Tuning a nanobody against a CGNR zinc finger protein

The starting design was a 113-residue nanobody that sat across helices and loops of a zinc finger CGNR domain-containing protein from Actinomycetes, using its three CDRs and part of its framework.

Target: MRFEPELVGGHVVLDLLNTVAWRLDPDRWVDRIAEPGARDDWLRAVGLTPAPSDLTVLRETAYRVLQPVAVGAKPEGVDELRELMVAAVGKARIAQLNPLRWQADDPVTELTLATWRLLEDEDLGRLRQCQDDDCGWLFLDRSKNGSRRWCSSADCGNRARAKRHYRRTHP

Starting design: QVQLQESGGGLVQAGGSLRLSCAASGNTDGLYYMGWYRQAPGKEREFVAAIRIEGNTSYADSVKGRFTISRDNAKNTVYLQMNSLKPEDTAVYYCASNGDRYWGQGTQVTVSS

Here is the predicted structure of the unmutated complex.
Amino acid sequence: MRFEPELVGGHVVLDLLNTVAWRLDPDRWVDRIAEPGARDDWLRAVGLTPAPSDLTVLRETAYRVLQPVAVGAKPEGVDELRELMVAAVGKARIAQLNPLRWQADDPVTELTLATWRLLEDEDLGRLRQCQDDDCGWLFLDRSKNGSRRWCSSADCGNRARAKRHYRRTHP
Amino acid sequence: QVQLQESGGGLVQAGGSLRLSCAASGNTDGLYYMGWYRQAPGKEREFVAAIRIEGNTSYADSVKGRFTISRDNAKNTVYLQMNSLKPEDTAVYYCASNGDRYWGQGTQVTVSS
């Protein structure tokens, strides 16, 4: 597999946001799904059928809304997200009524509707930003004690531990 | 820690069918994506199919229309129904969850001509 996603967000929309690596570091910032092959691999991995599509507007609009929520700040982009949601229901069809289930053929519409479900159905009090200084990834903390601090302990958590050790030995 | 256990592999003639199963055990909270990958000798591992907890599915082009992925969330089990099998489907099939975070040990599928 050419693209190997680590899907740690706990929701497909958060995993979409996390397709940009190093969001808080302009020197390392990279869109991991900029290439069509990587985008298609990501879509397949999250249970979506690849199609020609630009996920950027939805991804970045949703990030502007959700990142502030994760850190207790005022969200931006709520009106823009609303417009995307209006367009999505205009393209989607009702596939089921009990429970209500929408269906669409394109990934942008599907992920926009999934953003709606995230906001409706999930406890956003558990929405966290990774505590790494440069990462910027978001996840739902479903740990028993609500104590998860990094998107991945094996990567961002290890960097924090190494940084703390260095500071103790080089005051 | 999550353990993934595949079963259902074997030898089958071209045109035949097999059904693979993968049972997840351990800390199975948060297994939002489950999927199947395969690796033939000397080749890179390739995507076969994935299913999200809400039921959304995706397939590699080479298996569309022949393979069907499904899951039983109550049993933490994912299935791959493989119909119209071809010799090119011969591979070790791996169950995976959450992208490439958790992997099973693999089950051999051999399709004879």
């Amino acid at each position: 597999m050419r693209f190997e996603p680590e899907l740690v967000g706990g929701h497909v929309v958060l995993d979409l946001l996390n397709t940009v690596a190093w969001r808080l570091d302009p020197d390392r910032w990279v869109d991991r799904i900029a290439e069509p092959g990587a985008r298609d691999d990501w879509l397949r991995a999250v249970g979506l059928t690849p199609a020609p599509s630009d996920l950027t507007v939805l991804r970045e609009t949703a990030y502007r809304v959700l990142q502030p929520v994760a850190v207790g700040a005022k969200p931006e982009g709520v009106d823009e997200l609303r417009e995307l949601m209006v367009a999505a229901v205009g393209k989607a069809r009702i596939a089921q009524l009990n429970p209500l289930r929408w269906q669409a053929d394109d990934p942008v519409t599907e992920l926009t509707l999934a953003t709606w479900r995230l906001l409706e159905d999930e406890d956003l009090g558990r929405l966290r930003q990774c505590q790494d200084d440069d990462c910027g990834w978001l996840f739902l903390d479903r740990s028993k004690n609500g104590s998860r601090r990094w998107c991945s302990s094996a990567d961002c958590g290890n960097r924090a531990r190494a940084k703390r050790h260095y500071r103790r030995t080089h005051p | 820690q999550v353990q993934l256990q595949e079963s259902g592999g074997g030898l089958v003639q071209a045109g035949g069918s097999l059904r693979l199963s993968c049972a997840a055990s351990g800390n199975t909270d948060g297994l939002y994506y489950m999927g199947w990958y395969r690796q033939a000798p000397g080749k890179e591992r390739e995507f076969v199919a994935a299913i999200r907890i809400e039921g959304n599915t995706s397939y590699a082009d080479s298996v569309k229309g022949r393979f069907t992925i499904s899951r039983d969330n109550a049993k933490n089990t994912v299935y791959l129904q493989m119909n119209s099998l071809k010799p090119e489907d011969t591979a070790v099939y791996y169950c995976a969850s959450n992208g490439d975070r958790y992997w099973g040990q693999g089950t051999q599928v051999t399709v004879s001509s």

Numbering is sequential along each chain and follows no antibody scheme. In CDR1, Tyr32 lay against target Gly10 and Arg142, while Tyr33 reached target Asp15. CDR2 ran along target Arg44 to Leu48, where a helix ends in a loop. Framework Tyr37 and Phe47 touched target Met1 and Arg44, respectively, and CDR3 approached target Glu4.

All structures and effects here come from a prediction model, and real binding may differ. Each trial was built on and compared with the reference, meaning the best design so far.

Trial 1 combined p.Arg52Leu and p.Ser58Gly in CDR2. Arg52 had touched target Val12 and hydrogen-bonded to the target backbone at Val46, while Ser58 had bonded to it at Arg44. Predicted affinity worsened greatly. The model could not place the variant reliably, perhaps because both hydrogen-bonding side chains were gone.

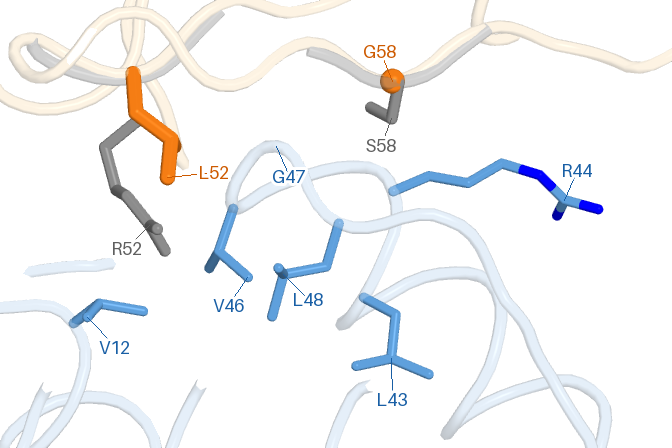
Changes p.Arg52Leu and p.Ser58Gly near target Val12, Arg44 and Val46, with old side chains gray, new ones orange and target residues blue. In every panel, a dashed line is a polar contact in that particular model; a bond that most other predictions lack is treated as absent in the text.

Trial 2 paired p.Tyr32Asn in CDR1 with p.Gly99Leu in CDR3. Tyr32 had rested against target Gly10 and Arg142, hydrogen-bonding to the latter, and Gly99 had grazed target Pro5 and Leu7. By the model's reckoning, this was a weaker binder than the reference. Asn32 bonded to the backbone of target Gly10, and Leu99 only brushed target Leu7. Losing the ring may have outweighed a new salt bridge from binder Arg101 to target Glu6.

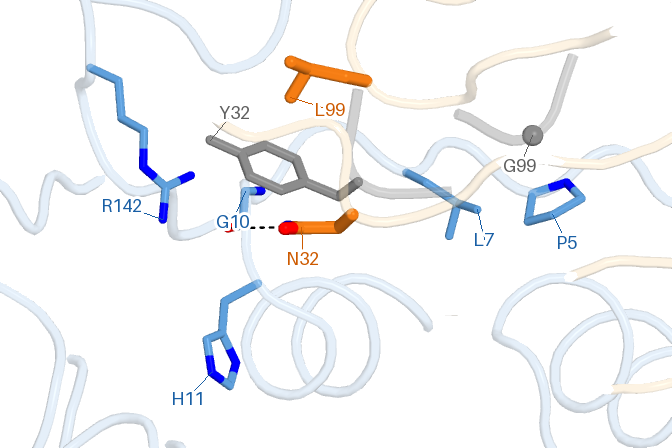
Changes p.Tyr32Asn and p.Gly99Leu with target Leu7, Gly10 and Arg142.

Trial 3 made p.Tyr32His alone, replacing the same ring beside target Gly10 and Arg142. Modeling suggested that the binder gained affinity, and it became the reference. The smaller histidine ring kept the Gly10 contact and a hydrogen bond to Arg142 but no longer lay against that arginine. These contacts do not readily explain the gain.

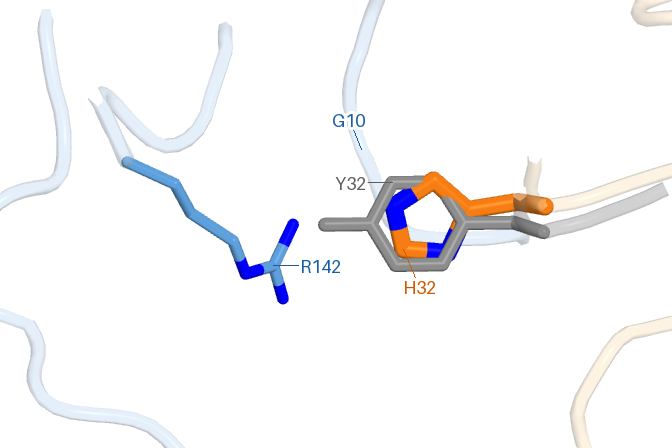
Change p.Tyr32His with target Gly10 and Arg142.

Trial 4 brought together p.Gly30Asp, p.His32Tyr, p.Ser58Gly and p.Asp100Arg. Gly30 in CDR1 had lacked a steady partner, His32 had met target Gly10 and Arg142, and Ser58 had met target Arg44, Gly47 and Leu48. Asp100 in CDR3 had faced another negative charge, target Glu4. The set was predicted to make the nanobody bind better, and all four changes were carried forward.

Arg100 now formed a salt bridge with target Glu4. The restored Tyr32 settled against target Gly10, His11 and Val12 and bonded to the Val12 backbone, which binder Tyr33 no longer did. Asp30 and Gly58 made only glancing contacts, while binder Asp61 and Arg52 formed salt bridges with target Arg44 and Glu110, respectively. Turning repulsion into attraction at Glu4 plausibly helped, but no single change can take the credit.

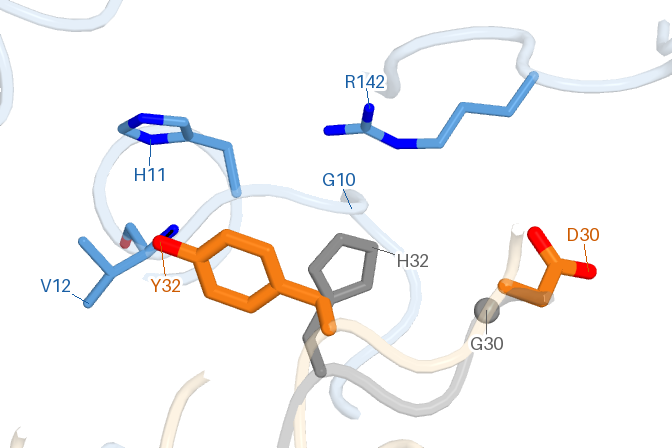
Changes p.His32Tyr and p.Gly30Asp with target Gly10, His11, Val12 and Arg142.

Trial 5 reworked CDR2 with p.Arg52Leu, p.Ile53Thr, p.Thr57Ser and p.Gly58Ser. Arg52 had engaged target Val12, Val46 and Glu110, and Ile53 had made no lasting contact. Thr57 had bonded backbone to backbone with target Gly47, which Gly58 had skimmed. Computed affinity worsened sharply, and no dependable binding arrangement emerged. Leucine cannot supply arginine's hydrogen bond or salt bridge, making it the leading suspect.

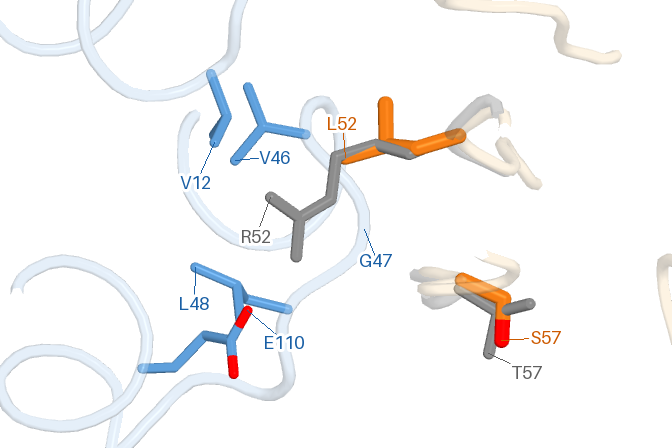
Changes p.Arg52Leu and p.Thr57Ser with target Val12, Val46, Gly47 and Glu110.

Trial 6 spanned the CDRs with p.Tyr32Arg, p.Ala50Phe, p.Thr57Asp and p.Asn98Gln. Tyr32 had covered target Gly10 to Val12, Ala50 had touched target Ala45, Thr57 had bonded to target Gly47, and Asn98 had grazed target Leu7. The model judged this a much weaker binder than the reference and left its position uncertain. Phenylalanine may have crowded a spot where two alanines met, though the other changes could also be responsible.

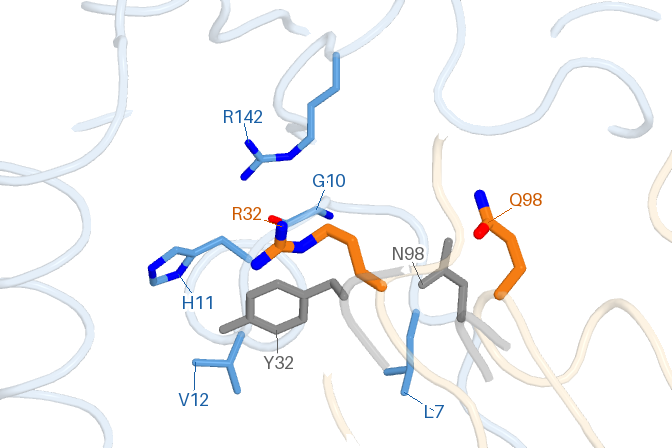
Changes p.Tyr32Arg and p.Asn98Gln with target Leu7, Gly10, His11 and Val12.

Trial 7 combined p.Asp30Ser, p.Arg52Leu, p.Ile53Lys and p.Thr57Ala. Asp30 had brushed target Arg142 and Ile53 had no regular partner, whereas Arg52 had held target Val46 and Glu110, and Thr57 target Gly47. Modeling suggested a large loss of affinity. There was no trustworthy complex to inspect, but removal of Arg52 was again a likely cause.

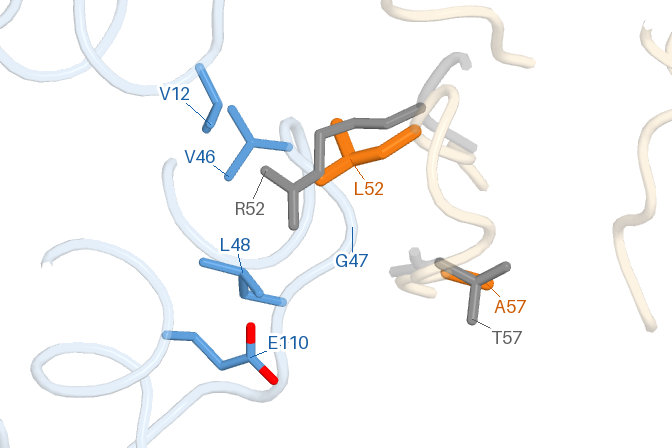
Changes p.Arg52Leu and p.Thr57Ala with target Val46, Gly47 and Glu110.

Trial 8 made p.Tyr33Phe in CDR1. Tyr33 had nestled against target Leu7, Asp15 and Val46, with a hydrogen bond to Asp15. The change was expected to make the nanobody bind far worse, and the model could not settle on a placement. Phenylalanine lacks only the hydroxyl, which suggests that the bond to the Asp15 carboxylate was an important anchor.

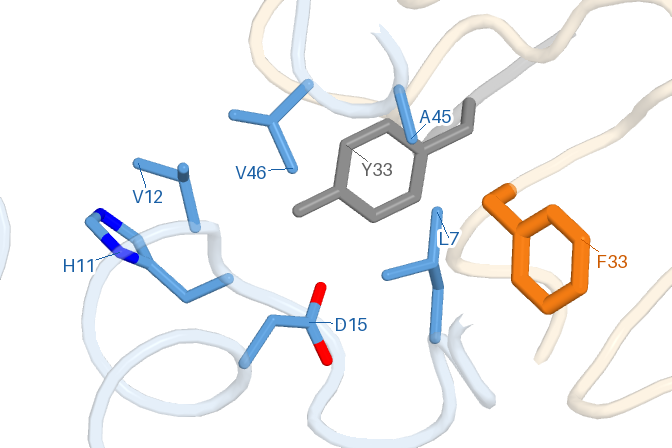
Change p.Tyr33Phe with target Leu7, Asp15 and Val46.

Trial 9 made p.Arg52Ile alone, at the residue linking target Val12, Val46 and Glu110. Predicted affinity fell steeply, with no reliable pose. Isoleucine offers hydrophobic surface but neither charge nor a side-chain hydrogen-bond donor. Together with the leucine variants, this pointed to a need for arginine's long reach and charged tip.

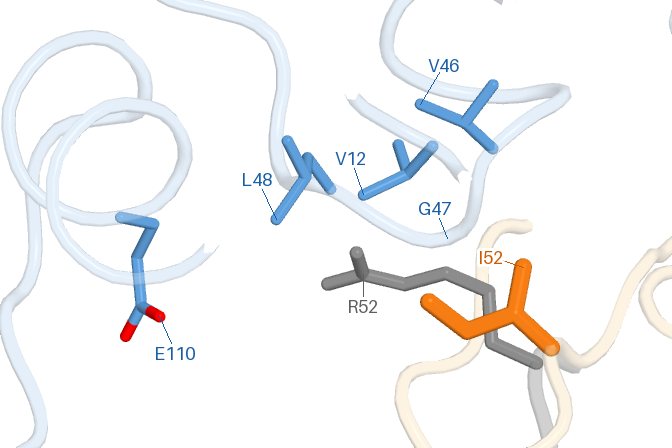
Change p.Arg52Ile with target Val12, Val46 and Glu110.

Trial 10 made p.Tyr32Asn alone, where the tyrosine now lay along target Gly10, His11 and Val12. By the model's estimate, the variant was a far weaker binder than the reference. Its contacts could not be assigned, but asparagine was probably too small to cover this stretch and still reach the Val12 backbone.

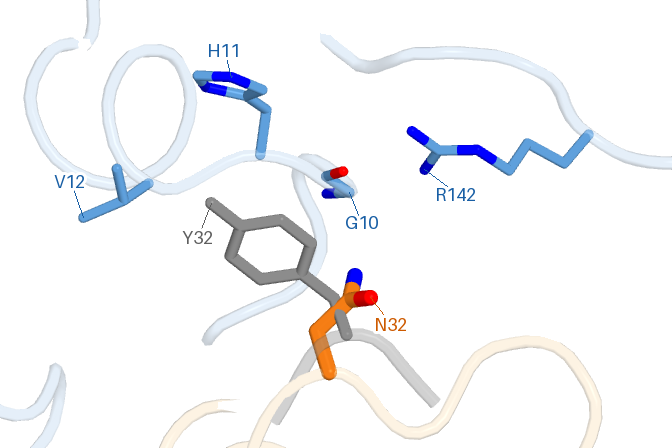
Change p.Tyr32Asn with target Gly10, His11 and Val12.

Trial 11 made p.Tyr59Glu in CDR2, where the Tyr59 backbone had hydrogen-bonded to target Arg44. Modeling suggested that the binder lost much of its affinity. Glu59 only grazed Arg44, and the backbone bond between binder Thr57 and target Gly47 disappeared. No salt bridge formed despite the opposite charges. The tyrosine may have helped hold this strand in position.

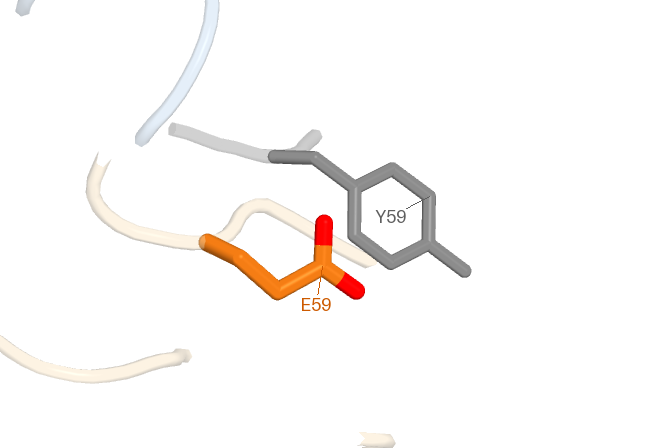
Change p.Tyr59Glu in close-up.

Trial 12 made p.Gly58Tyr, where glycine had lightly touched target Arg44, Gly47 and Leu48. This was predicted to make the nanobody bind much worse, and no convincing complex resulted. Serine and glycine had both fitted here, so the ring probably needed more room than the end of the target helix allowed.

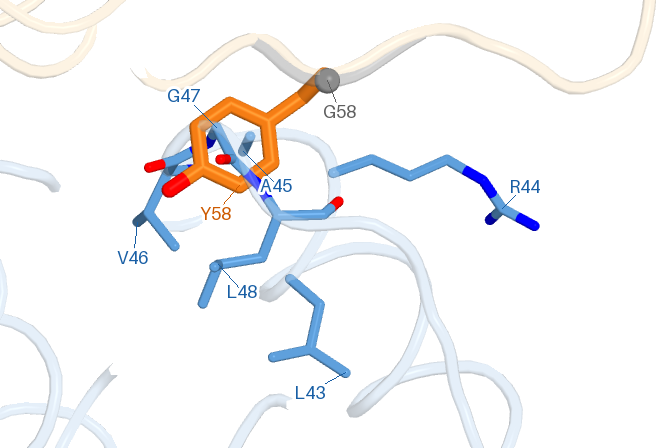
Change p.Gly58Tyr with target Arg44, Gly47 and Leu48.

Trial 13 paired p.Asp29Glu in CDR1 with p.Asn98Arg in CDR3. The old residues had brushed target Arg142 and Leu7, respectively. Computed affinity worsened. Glu29 formed a salt bridge with target Arg148, and Arg98 lay against target Leu7 and bonded to the backbone of target Glu6. However, binder Tyr32 and Phe47 lost their packing against target Val12 and Ala45, and binder Asp61 lost its bridge to target Arg44. The new contacts may have pulled the nanobody out of a better fit.

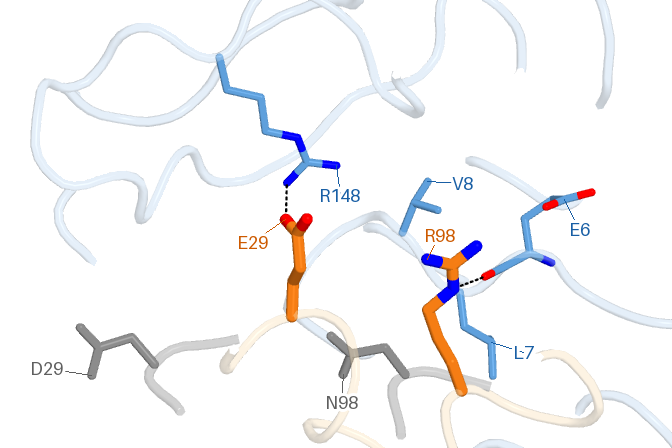
Changes p.Asp29Glu and p.Asn98Arg with target Glu6, Leu7 and Arg148.

Trial 14 combined p.Asp29Leu and p.Gly99Pro, at residues that had only skimmed target Arg142 and Leu7. The model rated this a far weaker binder than the reference and could not place it with confidence. Such faint contacts do not explain the drop, although proline may have restricted a CDR3 backbone that needed glycine's freedom.

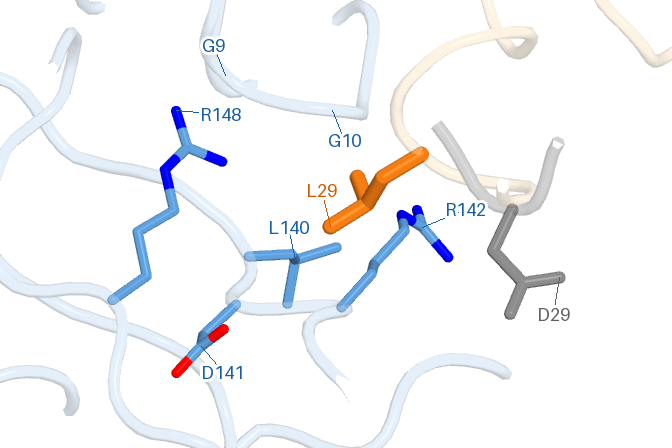
Change p.Asp29Leu with target Gly10, Arg142 and Arg148.

Trial 15 paired p.Ile53Val and p.Thr57Ser in CDR2. Ile53 had made no consistent contact, and Thr57 had shared a backbone hydrogen bond with target Gly47. Modeling suggested that the binder gained affinity, and both changes were kept. Ser57 preserved that bond and Val53 still lacked a steady partner, so these contacts leave the benefit of the smaller side chains unexplained.

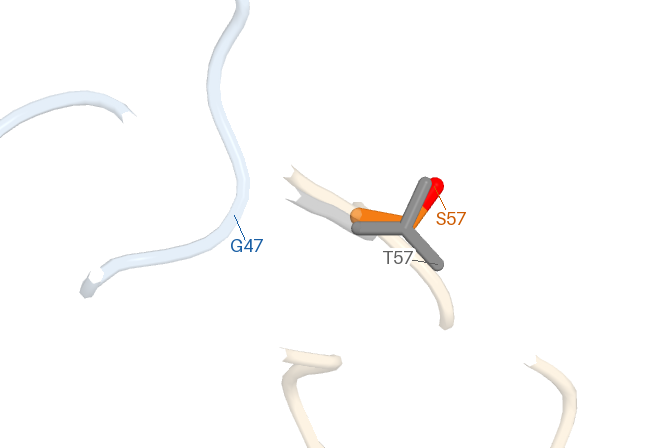
Change p.Thr57Ser with target Gly47.

That variant was the best overall, with a confidently modeled interface and far better predicted binding than the start. It carried p.Gly30Asp, p.Ile53Val, p.Thr57Ser, p.Ser58Gly and p.Asp100Arg.

Final design: QVQLQESGGGLVQAGGSLRLSCAASGNTDDLYYMGWYRQAPGKEREFVAAIRVEGNSGYADSVKGRFTISRDNAKNTVYLQMNSLKPEDTAVYYCASNGRRYWGQGTQVTVSS

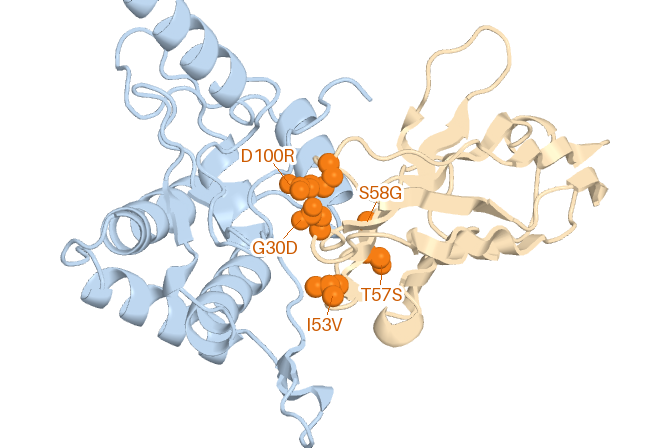
The whole final complex, with the target pale blue, the binder pale orange and side chains that differ from the start as orange spheres.

Against this target, the predictions favor an interface built on three binder residues: Tyr33, with its hydroxyl on target Asp15; Arg52, reaching the target's Val46 backbone and Glu110; and a ring at position 32, where tyrosine covered target Gly10 to Val12. They also favor keeping Tyr59 and small residues at binder positions 57 and 58, and possibly 50, so that CDR2 can lie close to target Arg44 through Leu48. In the final design, binder Phe47 and Asp61 added support at target Arg44, and binder Asn56 bonded to target Glu110. A positive charge at binder position 100 may suit target Glu4, though it was never tested alone. The predictions argue against replacing the polar anchors with purely hydrophobic side chains, adding bulk at position 58, or gaining peripheral contacts at the expense of the central fit.